# A nanobody against a bacterial carrier domain: design review

The site on this bacterial carrier domain-containing protein posed a mixed chemical problem. Its largely helical surface placed leucines and a phenylalanine among small polar residues, arginines and acids. A binder had to cover the hydrophobic groups without leaving their polar neighbours buried and unpaired.

Target sequence: MNVYQATVLFRRVLENPQVTAESDFFHAGGDSLLATRVLSAVAREYGVELTFEDFLLAPTPAALASTVTGGPR

Starting nanobody (VHH): EVQLVESGGGLVQPGRSLTLSCAASGFTVSETGNGWYRQAPGKQRELVAAILNGSTYYADSVKGRFTISRDNAKNSIYLQMNSLRPEDTALYYCAADVRSGGKDTKYWGQGTQVTVSS

A model of the two together, with the target as the first chain:
Amino acid sequence: MNVYQATVLFRRVLENPQVTAESDFFHAGGDSLLATRVLSAVAREYGVELTFEDFLLAPTPAALASTVTGGPR
Amino acid sequence: EVQLVESGGGLVQPGRSLTLSCAASGFTVSETGNGWYRQAPGKQRELVAAILNGSTYYADSVKGRFTISRDNAKNSIYLQMNSLRPEDTALYYCAADVRSGGKDTKYWGQGTQVTVSS
């Protein structure tokens, strides 16, 4: 997953086209429930099962991309 | 058709325990993100606990007292509530995000009432 793919994922889940690579998921309109959609999409599309702790520590597209290595399945 | 049916609510004294159950049909609970929410009168609905891919989340107000779990054989989601307090009084909802046709849809149960009072 690269930063662009992560940014597009955030924009889709949050329905917010203003999200950038450094946007905080929760500041940009997210909550813990919407976070499950991000984690599920990553597991489904990239085969990586992240924990809530992994995501909540740095909830930005850049941080997600850094944590999730590899391409789509 | 997707359905979520909660049960196990009731009136209990402070310090006691309850187990809430959520029977799911029309989807497989292990393949979705699942959660328990609660809504007290005059307050907004809040996420109490969530489970996804073996990872769990708890609101600070319930950490150490509540445990979310799933029984995949029964296609059910549970909330174990220990050391109940009056401020835990609320209508408790089971919820799941179900992906169908490339789209995520959230489904809710009708809720089960938990009342903690002397």

All structures and binding outcomes here were computed, not measured. Numbering is sequential along each chain and follows no antibody scheme.

At the start, the binder's CDR2 residues A50, L52, S55 and Y57 gathered around target F52. Framework residues Y37 and L47 met target L33 and S32, respectively. In CDR3, D97 formed a salt bridge with target R37, and R99 lay near target R44. Each design was made from the current lead, the best design up to that point.

## CDR2 and the charged side of the site

With the starting nanobody as the baseline, S55A in CDR2 and D104Q in CDR3 lowered predicted affinity. Binder S55 had rested against target T51 and hydrogen-bonded to the backbone of target F52, while binder D104 had contacted target R37. The design could not be placed reliably on the target, leaving its contacts unknown, and neither edit was kept.

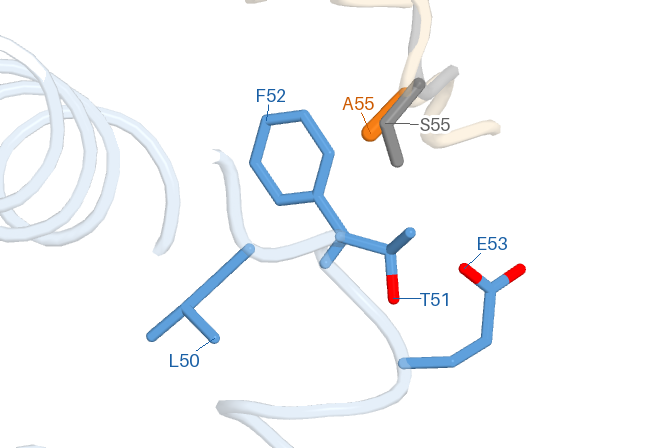
S55A laid onto the earlier pose near target T51 and F52, with the old side chain gray, the new one orange and target residues blue. In every panel, a dashed line is a polar contact in that particular model; the description keeps to bonds found in a majority of the models.

When Y57W was applied to CDR2, predicted binding went up sharply. The tyrosine had lain against target S32, F52 and L56. Tryptophan gave up L56 but kept the others and added a hydrogen bond to S32, while binder L47 gained contact with target L33. The indole probably suited this spot by combining a broad hydrophobic face with a hydrogen-bond donor. This design became the current lead.

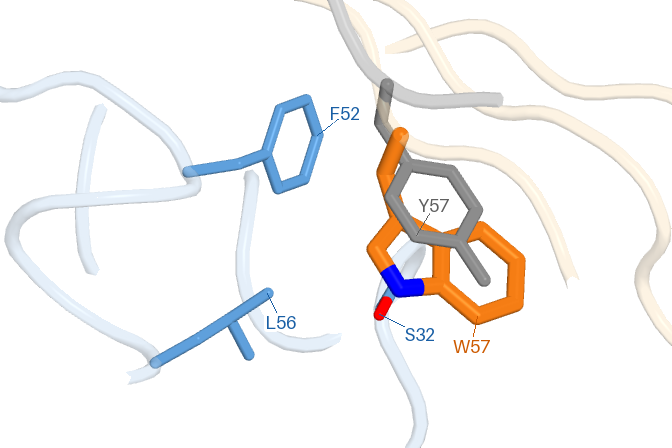
Y57W beside target S32, F52 and L56.

With N53R in CDR2 and R99W in CDR3, the modelled association seemed to improve greatly. Binder N53 had made no consistent contact, whereas arginine formed a salt bridge with target E49 and a hydrogen bond to the backbone of target L50. Binder W99 still lay against target R44, but without the former pairing of positive charges. Either edit could have supplied the gain, and both were carried forward.

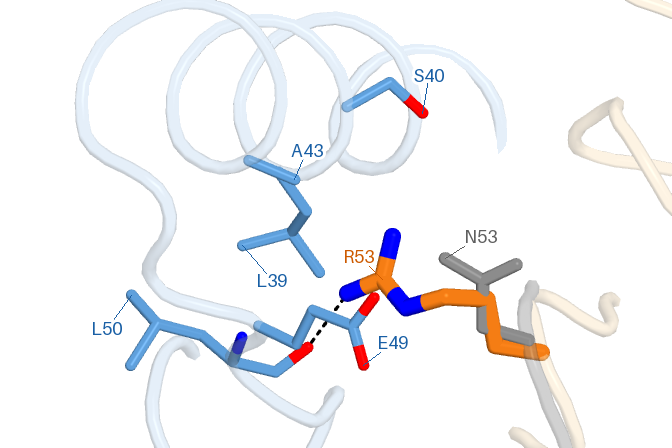
N53R with target E49, L50 and neighbouring residues.

Against the current lead, I51L in CDR2 and D104L in CDR3 greatly lowered predicted affinity. Binder I51 had only grazed target T36 and F52, and binder D104 had contacted target R37. No dependable complex emerged. Removing an acid beside an arginine may have been costly, but its effect was not isolated, and the pair was dropped.

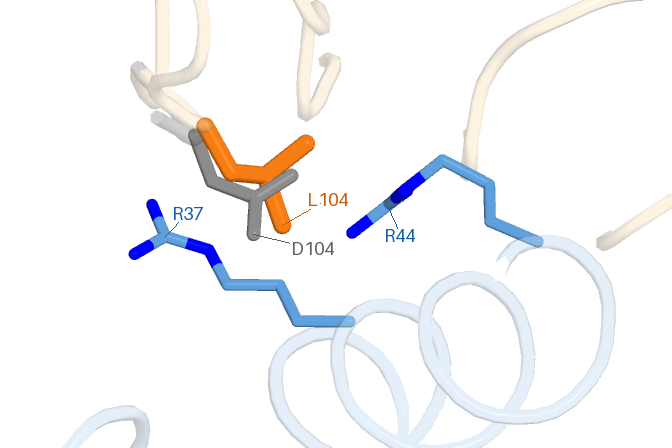
D104L laid onto the earlier pose near target R37 and R44.

Once N34M in CDR1 and S55D in CDR2 were applied, predicted binding went up. Binder M34 brushed target L33 as asparagine had, and binder D55 retained serine's contacts with target T51 and F52, including the backbone hydrogen bond. Binder R53 lost its hydrogen bond to target L50. The contacts did not explain the gain, but both edits entered the current lead.

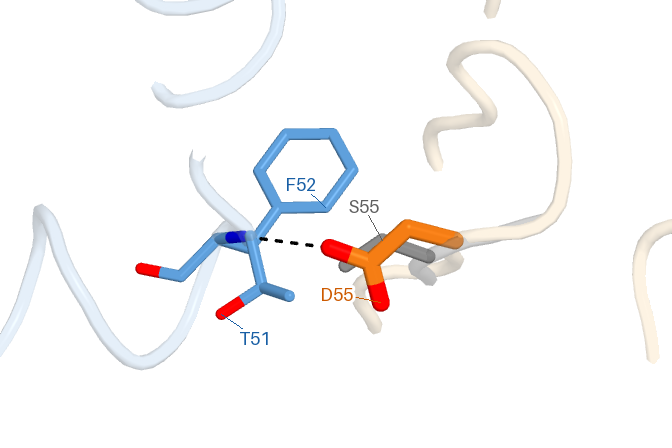
S55D beside target T51 and F52.

## Around target S32, T36 and F52

With W57L and D104N, the modelled association seemed to deteriorate severely. Binder L57 touched target F52 and L56 but lost tryptophan's contact and hydrogen bond with target S32. Binder N104 still met target R37. Despite gains elsewhere, the framework lost the hydrogen bond from its Y37 to target D31 and the contacts of its L47 with target D31 and L33, suggesting a disturbance beyond the edited residues. The lead was unchanged.

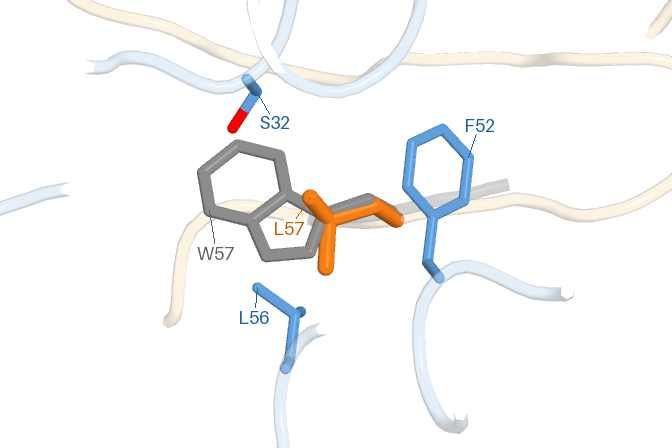
W57L with target S32, F52 and L56.

Relative to the current lead, I51F in CDR2 and T105D in CDR3 cut predicted affinity steeply. The original residues had made only glancing contact with target F52 and R37, respectively, and the design had no reliable placement. The contacts offered no explanation, and both edits were discarded.

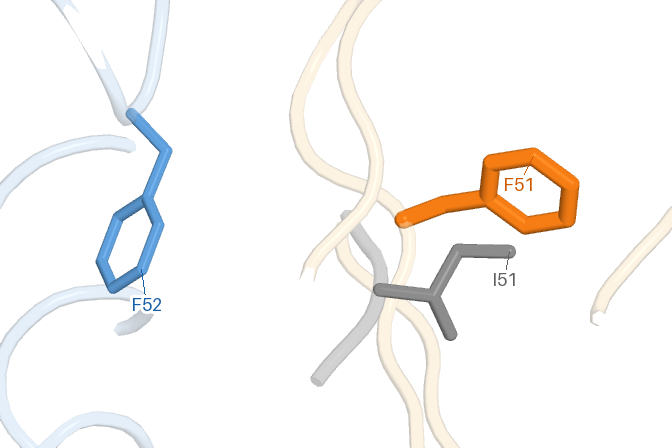
I51F near target F52.

When G33E in CDR1 and W57Q in CDR2 were applied, predicted binding went far down. Binder G33 had skimmed target L33 and T36, while binder W57 had covered target S32 and F52. The new contacts could not be trusted. A charge beside the target's leucine and the loss of the indole were both plausible causes, and neither edit was retained.

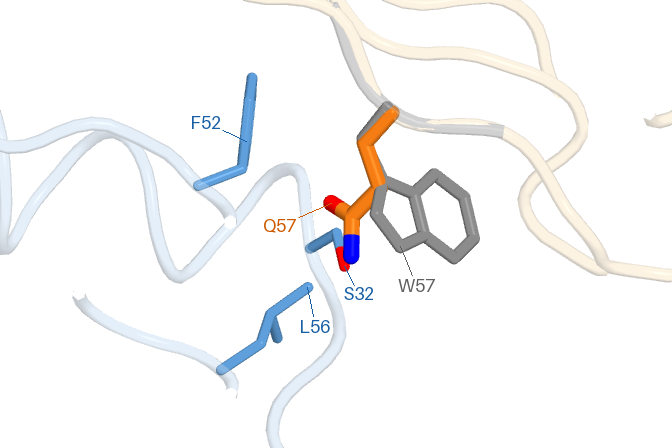
W57Q laid onto the earlier pose beside target S32, F52 and L56.

With L52F and D55S in CDR2, the modelled association seemed to hold. The binder's new phenylalanine kept leucine's contacts with target T36, L39 and F52 and also reached target S40. Serine made the same contacts as aspartate. Both positions appeared to allow some latitude, although opposing effects could have cancelled. The current lead kept L52 and D55.

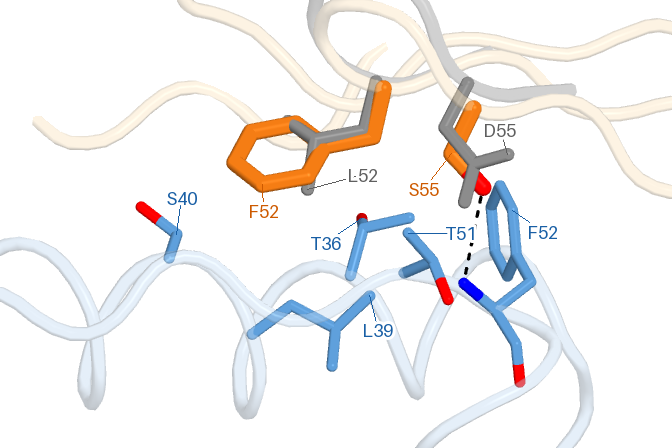
L52F and D55S with target T36, L39, S40, T51 and F52.

With the current lead as the baseline, G33A greatly lowered predicted affinity. Glycine's faint contacts with target L33 and T36 became equally faint ones with target T36 and S40, and binder L47 lost contact with target D31. Such a cost for a methyl group suggested tight space or a backbone shape that favored glycine, which stayed.

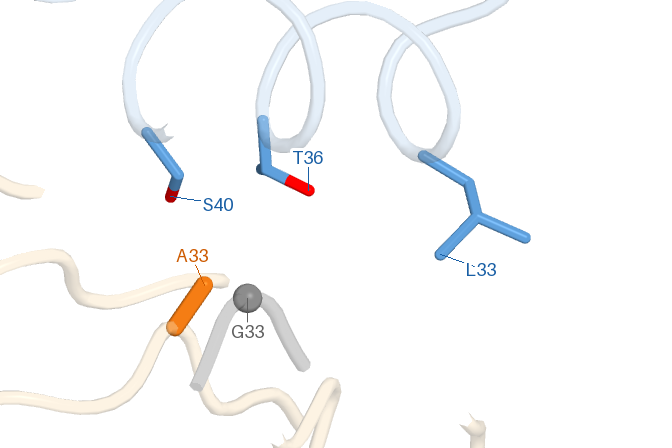
G33A near target L33, T36 and S40.

When A50I and T56N were applied to CDR2, predicted binding fell sharply. Binder A50 had sat against target F52, which binder T56 had scarcely reached. The design found no convincing pose and was set aside. Isoleucine may have crowded the target's ring, though the asparagine could also have contributed.

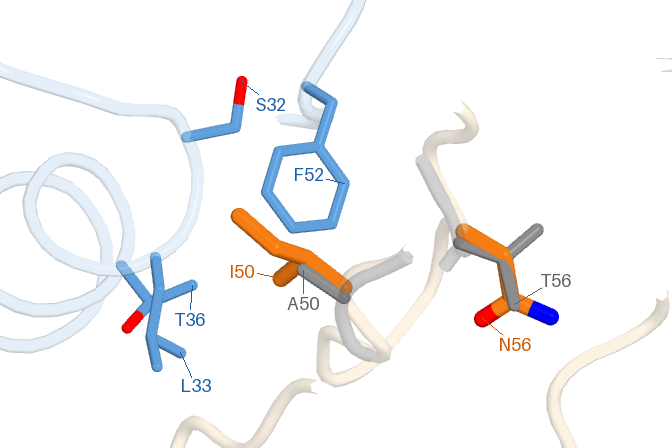
A50I and T56N laid onto the earlier pose near target S32, L33, T36 and F52.

With W57F, the modelled association seemed to deteriorate. Phenylalanine kept contact with target S32 and F52 and added target L56, while binder A50 gained target L33. The hydrogen bond to S32 disappeared, however, suggesting that an aromatic face supplied only part of tryptophan's value. The current lead kept W57.

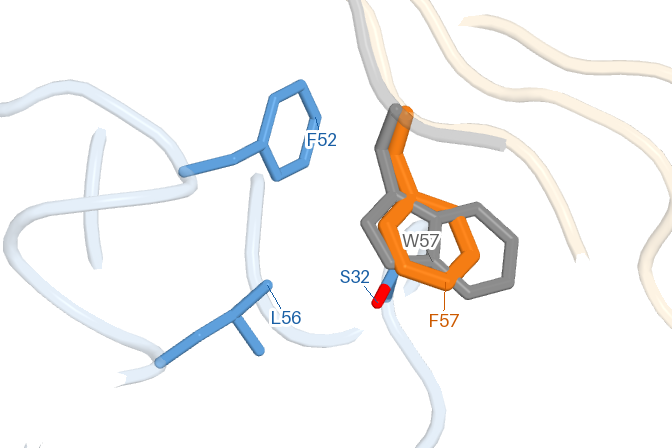
W57F beside target S32, F52 and L56.

## The CDR2 strand and the contacts with target R37 and R44

Compared with the current lead, I51L and D97P greatly reduced predicted affinity. Binder I51 had only brushed target F52, but binder D97 had held the salt bridge to target R37. Proline removed that charge and may have distorted CDR3. No trustworthy pose emerged, and I51L had also appeared in an earlier large loss, so the cause remained open. Neither edit was kept.

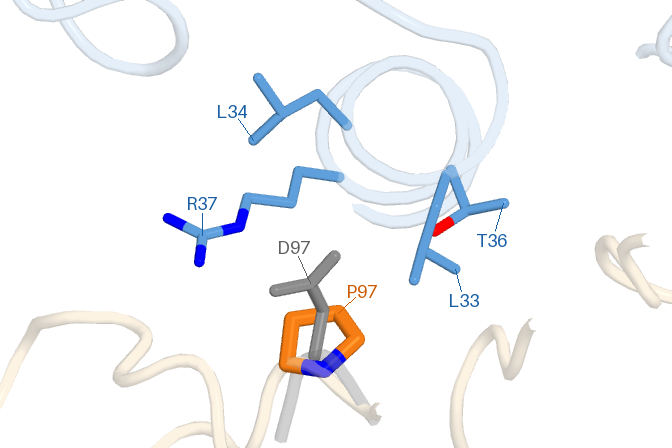
D97P laid onto the earlier pose near target L33, L34, T36 and R37.

When A50P was applied, predicted binding dropped steeply. Proline extended alanine's contact with target F52 to target S32 and L33, but binder W57 lost its hydrogen bond to S32. Proline has no backbone NH and may have distorted the strand leading into CDR2, outweighing the extra contact. Alanine stayed.

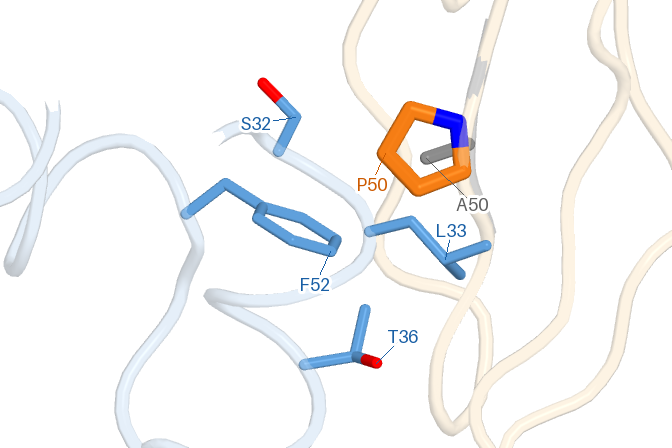
A50P with target S32, L33, T36 and F52.

With I51W and W57H, the modelled association seemed to weaken. Binder position 51 remained marginal to the interface. Histidine preserved the hydrogen bond to target S32 and touched target F52 and L56, but binder L47 lost target D31 and L33. The hydrogen bond was thus not enough to sustain this design, perhaps because of the smaller ring or the bulk at position 51. The pair was dropped.

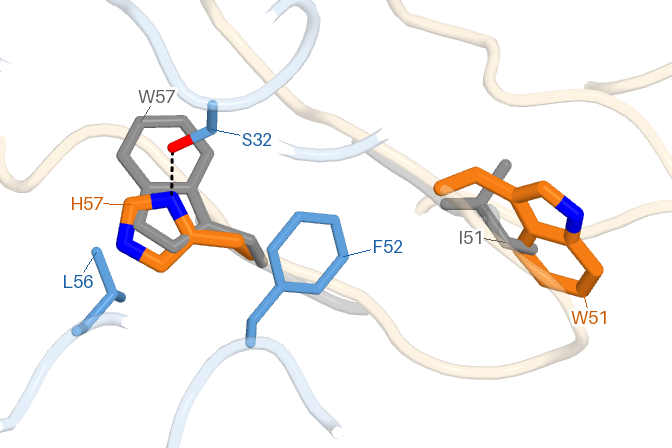
W57H and I51W with target S32, F52 and L56.

Against the current lead, D55G lowered predicted affinity by a wide margin. Aspartate had rested on target T51 and F52 and hydrogen-bonded to the latter's backbone, whereas the glycine design could not be placed with confidence. Glycine may have loosened the CDR2 turn that presented this bond, and it was not adopted.

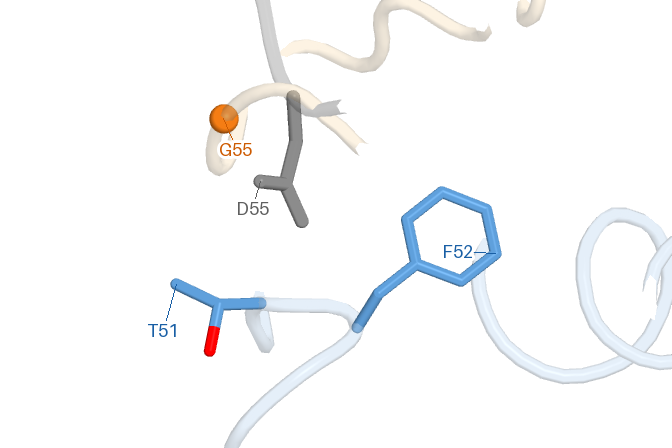
D55G beside target T51 and F52.

Once A50S and D97F were applied, predicted binding went far down. Binder S50 kept contact with target F52 and added target S32. Binder F97 lay against target L33, L34 and R37 but could not form aspartate's salt bridge. Binder D104 bridged to R37 instead, which did not rescue the design. The missing acid or a hydroxyl beside the target's ring could have been responsible, and both edits were discarded.

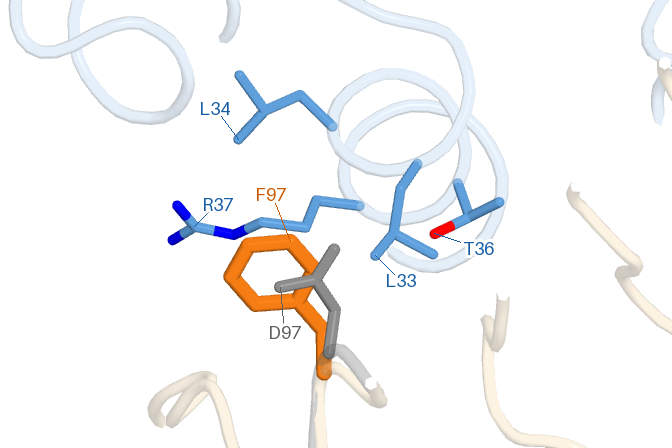
D97F with target L33, L34, T36 and R37.

With G33Y and G35I in CDR1, the modelled association seemed to deteriorate greatly. Both glycines had lightly touched target L33, and binder G33 had also grazed target T36. Large side chains may have prevented that close approach, although no reliable pose was available to confirm it. Both glycines stayed.

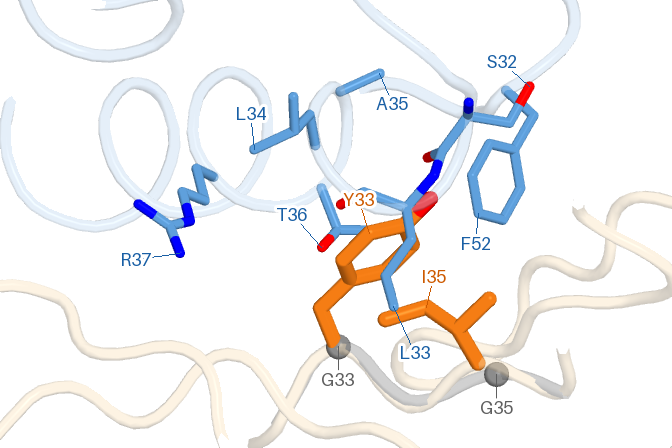
G33Y and G35I laid onto the earlier pose near target L33, T36 and their neighbours.

With the current lead as the baseline, W99D sharply lowered predicted affinity. Tryptophan had lain against target R44, whereas aspartate hardly reached it and formed no salt bridge despite its opposite charge. An indole can support an arginine through broad contact and cation–π attraction, which may explain the preference. The current lead kept W99.

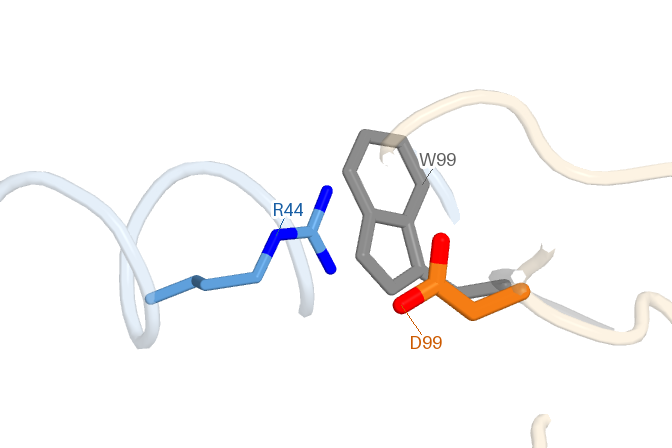
W99D beside target R44.

## The whole interface

The best design carried N34M, N53R, S55D, Y57W and R99W. It was predicted to bind far better than the starting nanobody, and its interface was modelled with confidence.

Final sequence: EVQLVESGGGLVQPGRSLTLSCAASGFTVSETGMGWYRQAPGKQRELVAAILRGDTWYADSVKGRFTISRDNAKNSIYLQMNSLRPEDTALYYCAADVWSGGKDTKYWGQGTQVTVSS

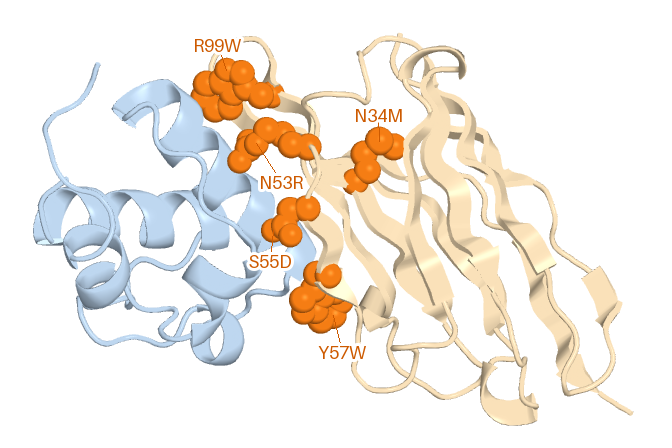
The final complex, with the target pale blue, the binder pale orange and the side chains that differ from the start as orange spheres.

The predictions favored a CDR2 fitted around target F52. That meant a small alanine at binder position 50, leucine or possibly phenylalanine at 52, and aspartate or serine at 55, where the binder hydrogen-bonded to the target's backbone. Tryptophan at 57 gave the clearest isolated gain, covering target F52 while bonding to target S32. Framework Y37 and L47 extended the interface over target D31 to L33.

At the charged residues, the predictions favored binder R53 opposite target E49, binder D97 and D104 beside target R37, and binder W99 against target R44. Of these positions, only 99 was edited alone, so the other preferences were less certain.

The edits to avoid, on these predictions, were a side chain at binder position 33, proline at 50, glycine at 55, a smaller residue at 57 and aspartate at 99. Binder I51 was best left alone too, although it was only ever edited alongside another position.